# Tuning a minibinder against YolD

The target was YolD from Schleiferilactobacillus.

Target sequence: MNMAKSQDLQEISALLDRSLANEAPVKIKTIDHRTLGGIVTGFENGTVKPYFERRTVFLNTQKGMKRIKQYSIQQVLAQ

Starting binder: MSFEEESEEYKRALGRGAENDENGGLGEAFFREAERRFRRLIRAARGDPEYRREARPLLQRVRAYDPAAYEELRRRLQ

Modelled complex:
């Protein structure tokens, strides 16, 4: 089975930060095979320790706001 | 189990934990399974430099649920 490589978490974070800053659409693929498209509207830090991979990503999609744990994101593709 | 198969199993365990966490659940059992799978992944790499390099992005996700394990495993993959 040909599985896509996971992006480095710093690369993922940078792409998400750019989506927020520029209101730029992205496609997010999670490691459990969810695919979501939209614009990042914000983040929520975790409650224990504020590592960037622990934050929750708020994604504004055509179907409404979605919450995604950043550590579960495999790929972010600029649209 | 091959490196590739262990990698998929790790991703599945982590994804189940993340989904549970997103729904307000307590994901600890899923994260412990993900950690066990990652330790198996390191063994499946068998010191192969290419596999060890491929494991590093996956290791970064361990920090999300077990920072102490992350530091231990990071040193083993250097």
């Amino acid at each position: 089975m040909n599985m896509a490589k996971s992006q480095d978490l710093q690369e993922i974070s940078a792409l998400l930060d750019r989506s927020l800053a520029n209101e730029a659409p992205v496609k997010i693929k999670t490691i459990d095979h969810r695919t979501l498209g939209g614009i990042v509207t914000g983040f929520e830090n975790g409650t224990v320790k504020p590592y960037f991979e622990r934050r929750t990503v708020f994604l504004n999609t055509q179907k409404g706001m979605k919450r995604i744990k950043q550590y579960s994101i495999q790929q972010v593709l600029a649209q | 189990m091959s490196f590739e198969e262990e990698s998929e199993e790790y991703k599945r365990a982590l994804g189940r934990g993340a989904e549970n966490d997103e729904n307000g659940g307590l994901g600890e059992a899923f994260f412990r399974e993900a950690e066990r799978r990652f330790r198996r992944l390191i063994r499946a790499a068998r010191g192969d430099p290419e596999y060890r390099r491929e494991a590093r992005p996956l290791l970064q996700r361990v920090r999300a649920y077990d920072p102490a394990a992350y530091e231990e495993l990071r040193r083993r993959l250097q």

Every structure and effect described here was computed rather than measured.

## 1. E8Q and E22H

Both edits removed an acid from the binder's first helix. Glu8 had grazed the target's His33. Glu22 had formed a salt bridge with target Arg34 and further contacts along Arg67, Ile68 and Lys69.

This form of the binder was predicted to grip less tightly than its parent, the best design so far. It had no reliable pose. Histidine, being mostly neutral, probably suited that basic patch poorly, though E8Q may have contributed.

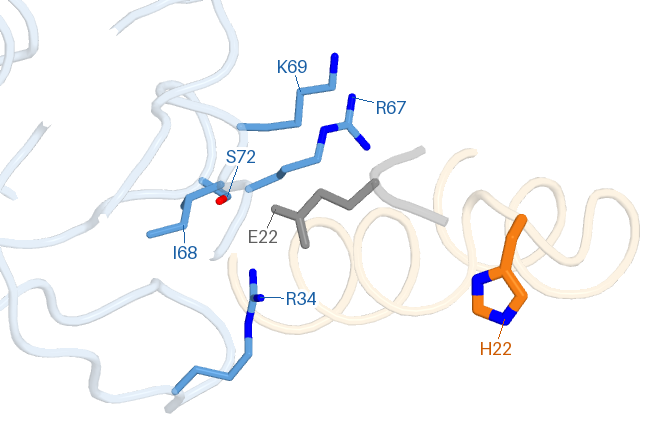
E22H laid onto the parent's pose near target Arg34, Arg67 and Lys69, with the old side chain gray, the new one orange and target residues blue. The close-ups each come from a single predicted structure, whose polar contacts are dashed; the text counts only contacts that most of the models share.

## 2. K11I, F31V and R63L

In the binder, Lys11 had rested on target Ile31, and Phe31 on target Tyr71. Binder Arg63 had touched the target's Tyr51 and Arg54 and paired with its Glu53.

Carrying these edits, the modelled complex appeared less stable than the parent's. No dependable pose emerged, so the lost charges could not be weighed against the lost aromatic ring.

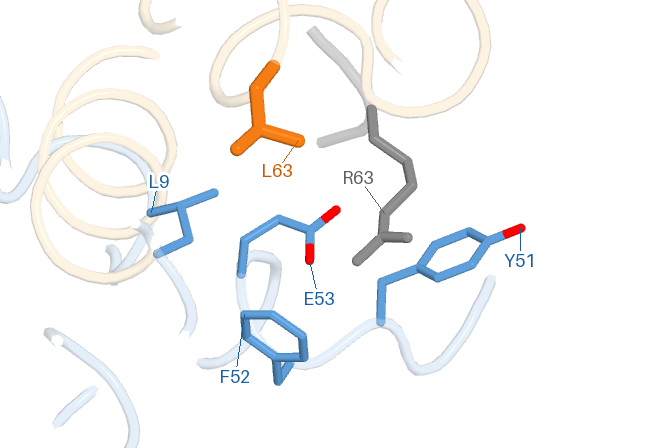
R63L laid onto the parent's pose near target Tyr51, Phe52 and Glu53.

## 3. E54D, R61A and R63F

All three edits lay in the binder's third helix, where Glu54 had no steady contact and Arg63 paired with target Glu53. Binder Arg61 had hydrogen-bonded to the target backbone at Gln7, Tyr71 and Ile73 and packed against Leu9 and Tyr71.

After these edits, the binder was predicted to hold on more loosely, and its placement was uncertain. Alanine cannot supply arginine's side-chain hydrogen bonds, making R61A a plausible but unproven cause.

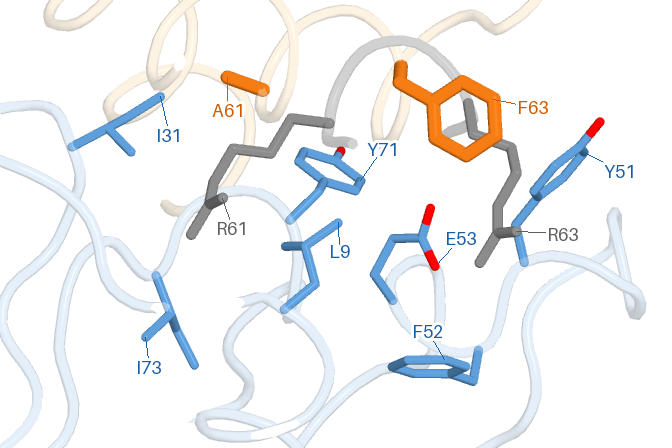
R61A and R63F near target Leu9, Glu53, Tyr71 and Ile73.

## 4. G15A and P57N

Gly15, in the binder's first helix, had only brushed target Ile31 and Asp32. Pro57, in its third, had skimmed target Ser6 and Gln7.

The binder bearing both edits was expected to stick far better, and it became the parent. Ala15 packed against target Ile31 and Asp32, while Asn57 and binder Glu54 both packed on and hydrogen-bonded to target Ser6. Glycine and proline tend to destabilize helices, so either replacement may also have steadied the fold.

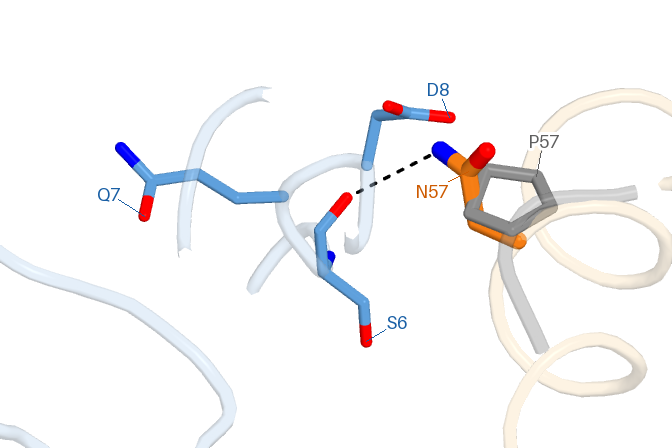
P57N beside target Ser6, Gln7 and Asp8.

## 5. A18V

Ala18, in the binder's first helix, had lain against target Tyr71.

For this mutant, predicted affinity fell sharply, and no convincing pose was found. A side chain branched so near the backbone probably crowded the tyrosine, and it would also favor a helix less than alanine does.

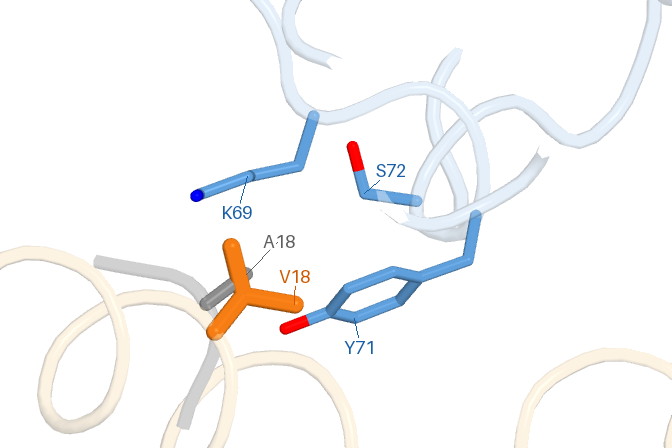
A18V beside target Lys69, Tyr71 and Ser72.

## 6. A18T and Q60K

Binder Ala18, against target Tyr71, was edited together with Gln60, which had packed on and hydrogen-bonded to target Asp8 and Leu9.

This form was predicted to grip far less tightly and could not be placed reliably. Threonine branches like valine, which fitted the crowding explanation, but losing glutamine's hydrogen bonds could also have mattered.

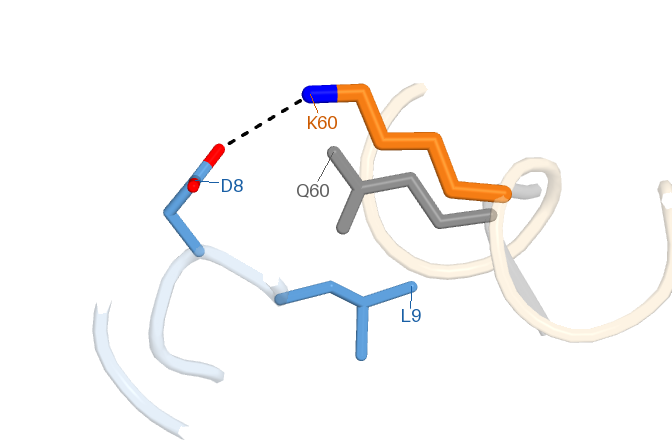
Q60K beside target Asp8 and Leu9.

## 7. E4D and A15S

In the binder's first helix, Glu4 had packed on target Met3, and Ala15 on target Ile31 and Asp32.

With these edits, the computed complex appeared much less stable. Both new residues kept those contacts, and Ser15 added a hydrogen bond to target Asp32, although binder Arg61 lost one to target Gln7. These small shifts hardly explained the drop; perhaps aspartate and serine weakened the helix.

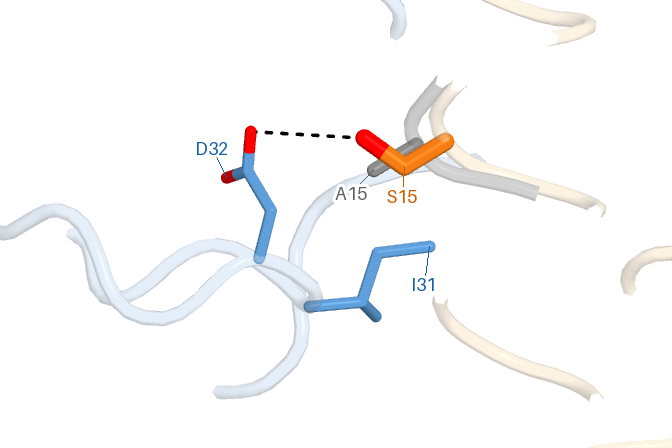
A15S beside target Ile31 and Asp32.

## 8. R63N

Binder Arg63 had packed against target Tyr51 and Glu53, forming a salt bridge with the latter.

After R63N, the modelled binder held on more loosely than the parent. Asn63 still touched target Tyr51 and made a backbone hydrogen bond to Arg54, but it no longer reached Glu53. The shorter side chain probably covered too little of this surface.

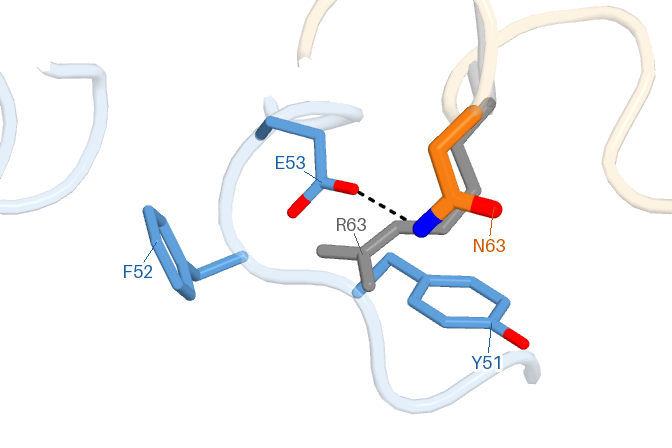
R63N near target Tyr51, Phe52 and Glu53.

## 9. Y10F and Y65F

Each edit removed a hydroxyl group. Tyr10, in the binder's first helix, had no steady target contact, and Tyr65, in its third, only grazed target Arg54.

The binder bearing this pair was predicted to stick better and became the parent. Neither phenylalanine touched the target consistently. Binder Glu22 gained a salt bridge to target Lys69, while binder Arg61 lost its hydrogen bond to target Tyr71. The benefit was probably indirect.

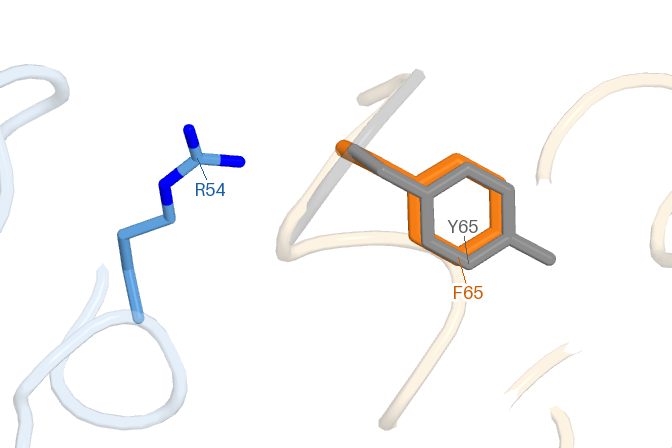
Y65F near target Arg54.

## 10. F38V

Phe38, in the binder's second helix, had made no lasting contact with the target.

For F38V, predicted affinity rose, and the edit was carried forward. Val38 also stayed off the interface, but binder Asn57 now packed on target Gln7. The smaller side chain may have let the helices settle differently, though the contacts did not establish why.

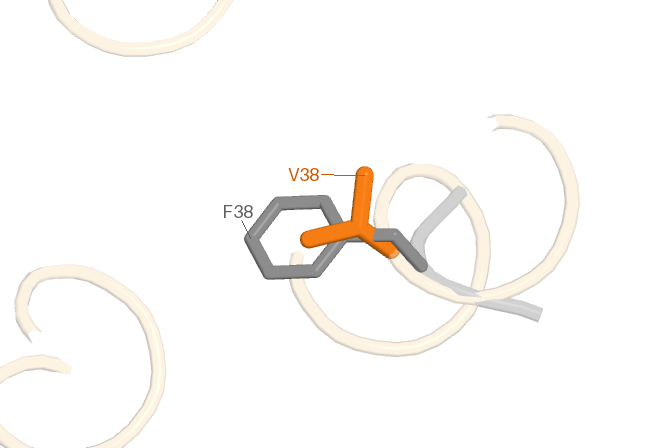
F38V, with no target residue close enough to be drawn.

## 11. E19Q, R63Y and D66S

Glu19, in the binder's first helix, had sat near the like charge of target Asp32. Binder Arg63 had contacted target Tyr51 and Glu53, while Asp66, in a binder loop, had no steady partner.

This form was predicted to grip more tightly and became the parent. Tyr63 packed on target Pro50 and Glu53; Gln19 and Ser66 made no steady contacts. Relief of repulsion and the ring's broad surface could each have helped, offsetting the lost salt bridges to target Glu53 and Lys69.

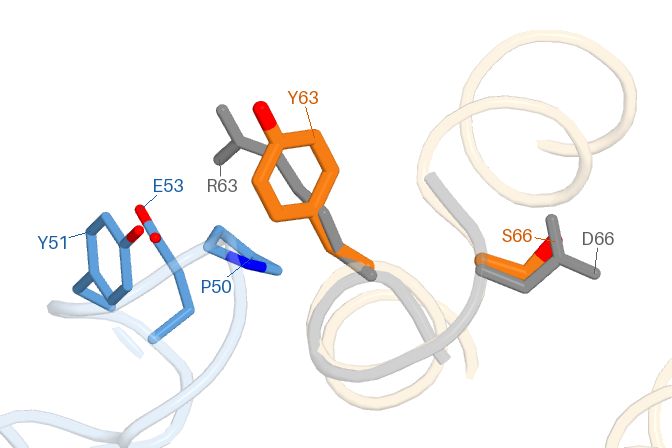
R63Y and D66S near target Pro50, Tyr51 and Glu53.

## 12. F3W and A64L

Binder Phe3 had lain outside the interface. Ala64, in the third helix, had packed on target Tyr71 and hydrogen-bonded through its backbone to target Arg54.

Carrying these edits, the modelled complex appeared far less stable. Trp3 made no steady contact. Leu64 kept Tyr71 but lost the bond to Arg54, and binder Leu58 and Tyr63 lost their packing on the target. Leucine's bulk may have displaced the helix, although F3W could not be excluded.

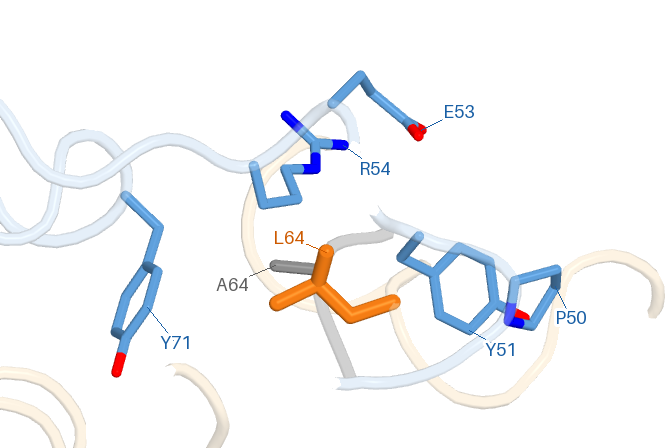
A64L near target Glu53, Arg54 and Tyr71.

## 13. E8Y, L26V and F31W

Binder Glu8 had by now formed a hydrogen bond to target His33. Leu26, in a binder loop, had brushed target Arg54, and Phe31, in the second helix, had packed on target Tyr71.

After these edits, the binder was expected to hold on much more loosely. Tyr8 and Val26 had no steady contacts, Trp31 stayed on target Tyr71, and binder Tyr63 left target Pro50. The lost hydrogen bond or the larger ring at 31 might have been responsible.

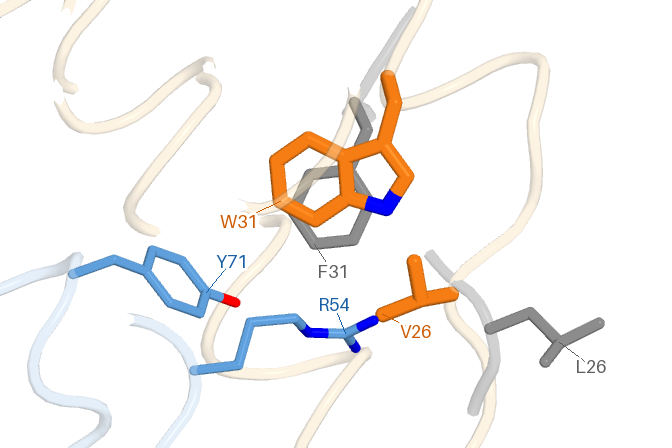
F31W and L26V near target Arg54 and Tyr71.

## 14. E54L

Binder Glu54 had packed on target Lys5 and Ser6, hydrogen-bonding to both the backbone and side chain of that serine.

The binder bearing E54L was predicted to stick far worse. Leu54 made no steady contact, and binder Leu58 lost target Ser6 too. Leucine's side chain cannot hydrogen-bond, so this single edit suggested that glutamate had anchored the target's N-terminal loop.

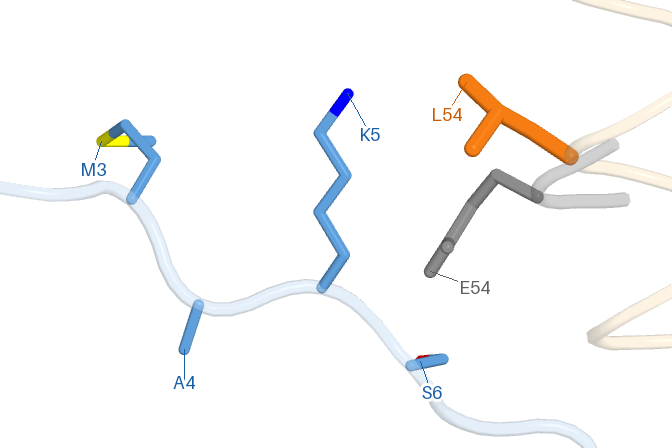
E54L near target Met3, Ala4, Lys5 and Ser6.

## 15. E4D and E22A

Binder Glu4 had only skimmed target Met3, whereas Glu22 had packed on target Arg67 and formed a salt bridge with it.

For this mutant, computed affinity fell steeply. Asp4 still skimmed Met3, and Ala22 touched target Lys69 with no charge to offer. As with E22H, the basic patch probably missed its acid, but E4D had also appeared in an earlier large drop and remained a suspect.

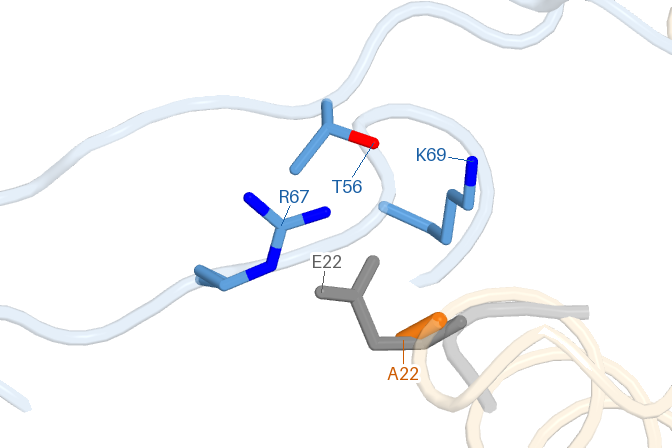
E22A near target Thr56, Arg67 and Lys69.

## 16. Q60M and R61H

Binder Gln60 had hydrogen-bonded to target Asp8 and Leu9. Its neighbor Arg61 had bonded to the target backbone at Gln7 and Ile73 while packing on Leu9 and Tyr71.

This form was predicted to grip far less tightly, with no trustworthy pose. Methionine lacks the amide and histidine lacks arginine's reach, so both may have disrupted the hydrogen-bond network.

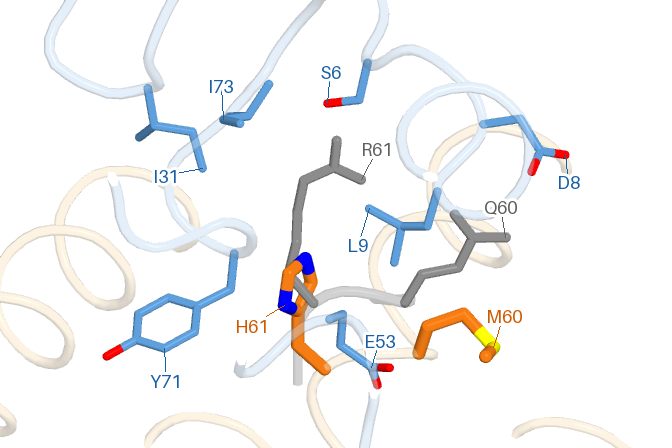
R61H and Q60M near target Asp8, Leu9, Tyr71 and Ile73.

## 17. R61Q and Y63R

Binder Arg61 had linked the target's Gln7 and Leu9 with its Tyr71 and Ile73. Binder Tyr63 had covered target Pro50 and Glu53.

With these edits, the modelled complex appeared much less stable. Gln61 kept Tyr71 and Ile73 but lost Gln7 and Leu9, while Arg63 restored the salt bridge to Glu53. Glutamine was probably too short to span both target segments, though the reversion at 63 may have shared the cost.

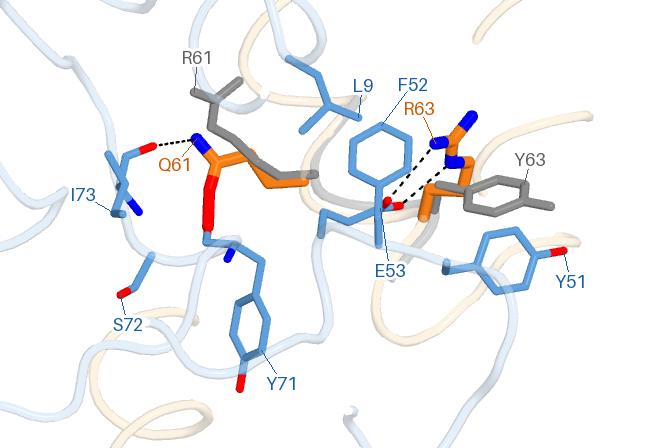
R61Q and Y63R near target Leu9, Tyr51, Glu53, Tyr71 and Ile73.

## 18. E54S and A64I

Binder Glu54 had held target Lys5 and Ser6, and binder Ala64 had met target Arg54 and Tyr71.

After these edits, the binder was predicted to hold on far more loosely, and no reliable pose remained. Serine probably lacked the reach needed at 54, and isoleucine may have crowded 64; their effects could not be separated.

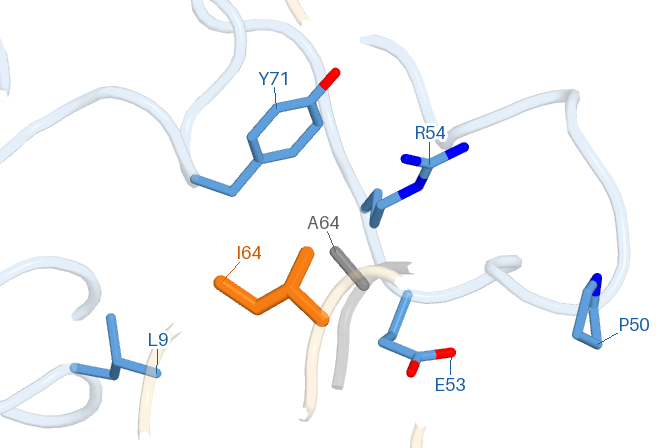
A64I near target Glu53, Arg54 and Tyr71.

## What the predictions favored

Mutant 11 was the best design overall, carrying Y10F, G15A, E19Q, F38V, P57N, R63Y, Y65F and D66S. Its predicted binding was far stronger than the starting binder's, and its interface was modelled with confidence.

Final binder: MSFEEESEEFKRALARGAQNDENGGLGEAFFREAERRVRRLIRAARGDPEYRREARNLLQRVYAFSPAAYEELRRRLQ

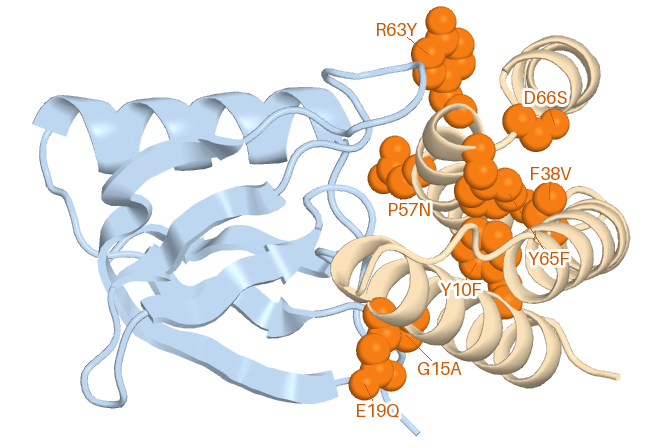
The final complex, with the target pale blue, the binder pale orange and side chains that differ from the start as orange spheres.

The binder's first and third helices carried most of the interface. Around target Tyr71 and Ile31, the predictions favored close nonpolar packing from binder Leu14 and Phe31, with small alanines at 15, 18 and 64. Along the target's N-terminal segment, they favored hydrogen-bonding side chains: binder Glu54, Asn57, Gln60 and Arg61, the last also reaching target Ile73. Acids at binder positions 21 and 22 complemented target Arg54, Lys69 and Arg67, and binder Tyr63 covered target Pro50 and Glu53.

Single edits argued against branching at binder position 18, a nonpolar residue at 54 and a short side chain at 63. Combined edits suggested, less firmly, avoiding bulk at 64, a shorter residue at 61, a neutral one at 22, an acid beside target Asp32, and glycine or proline within the contacting helices.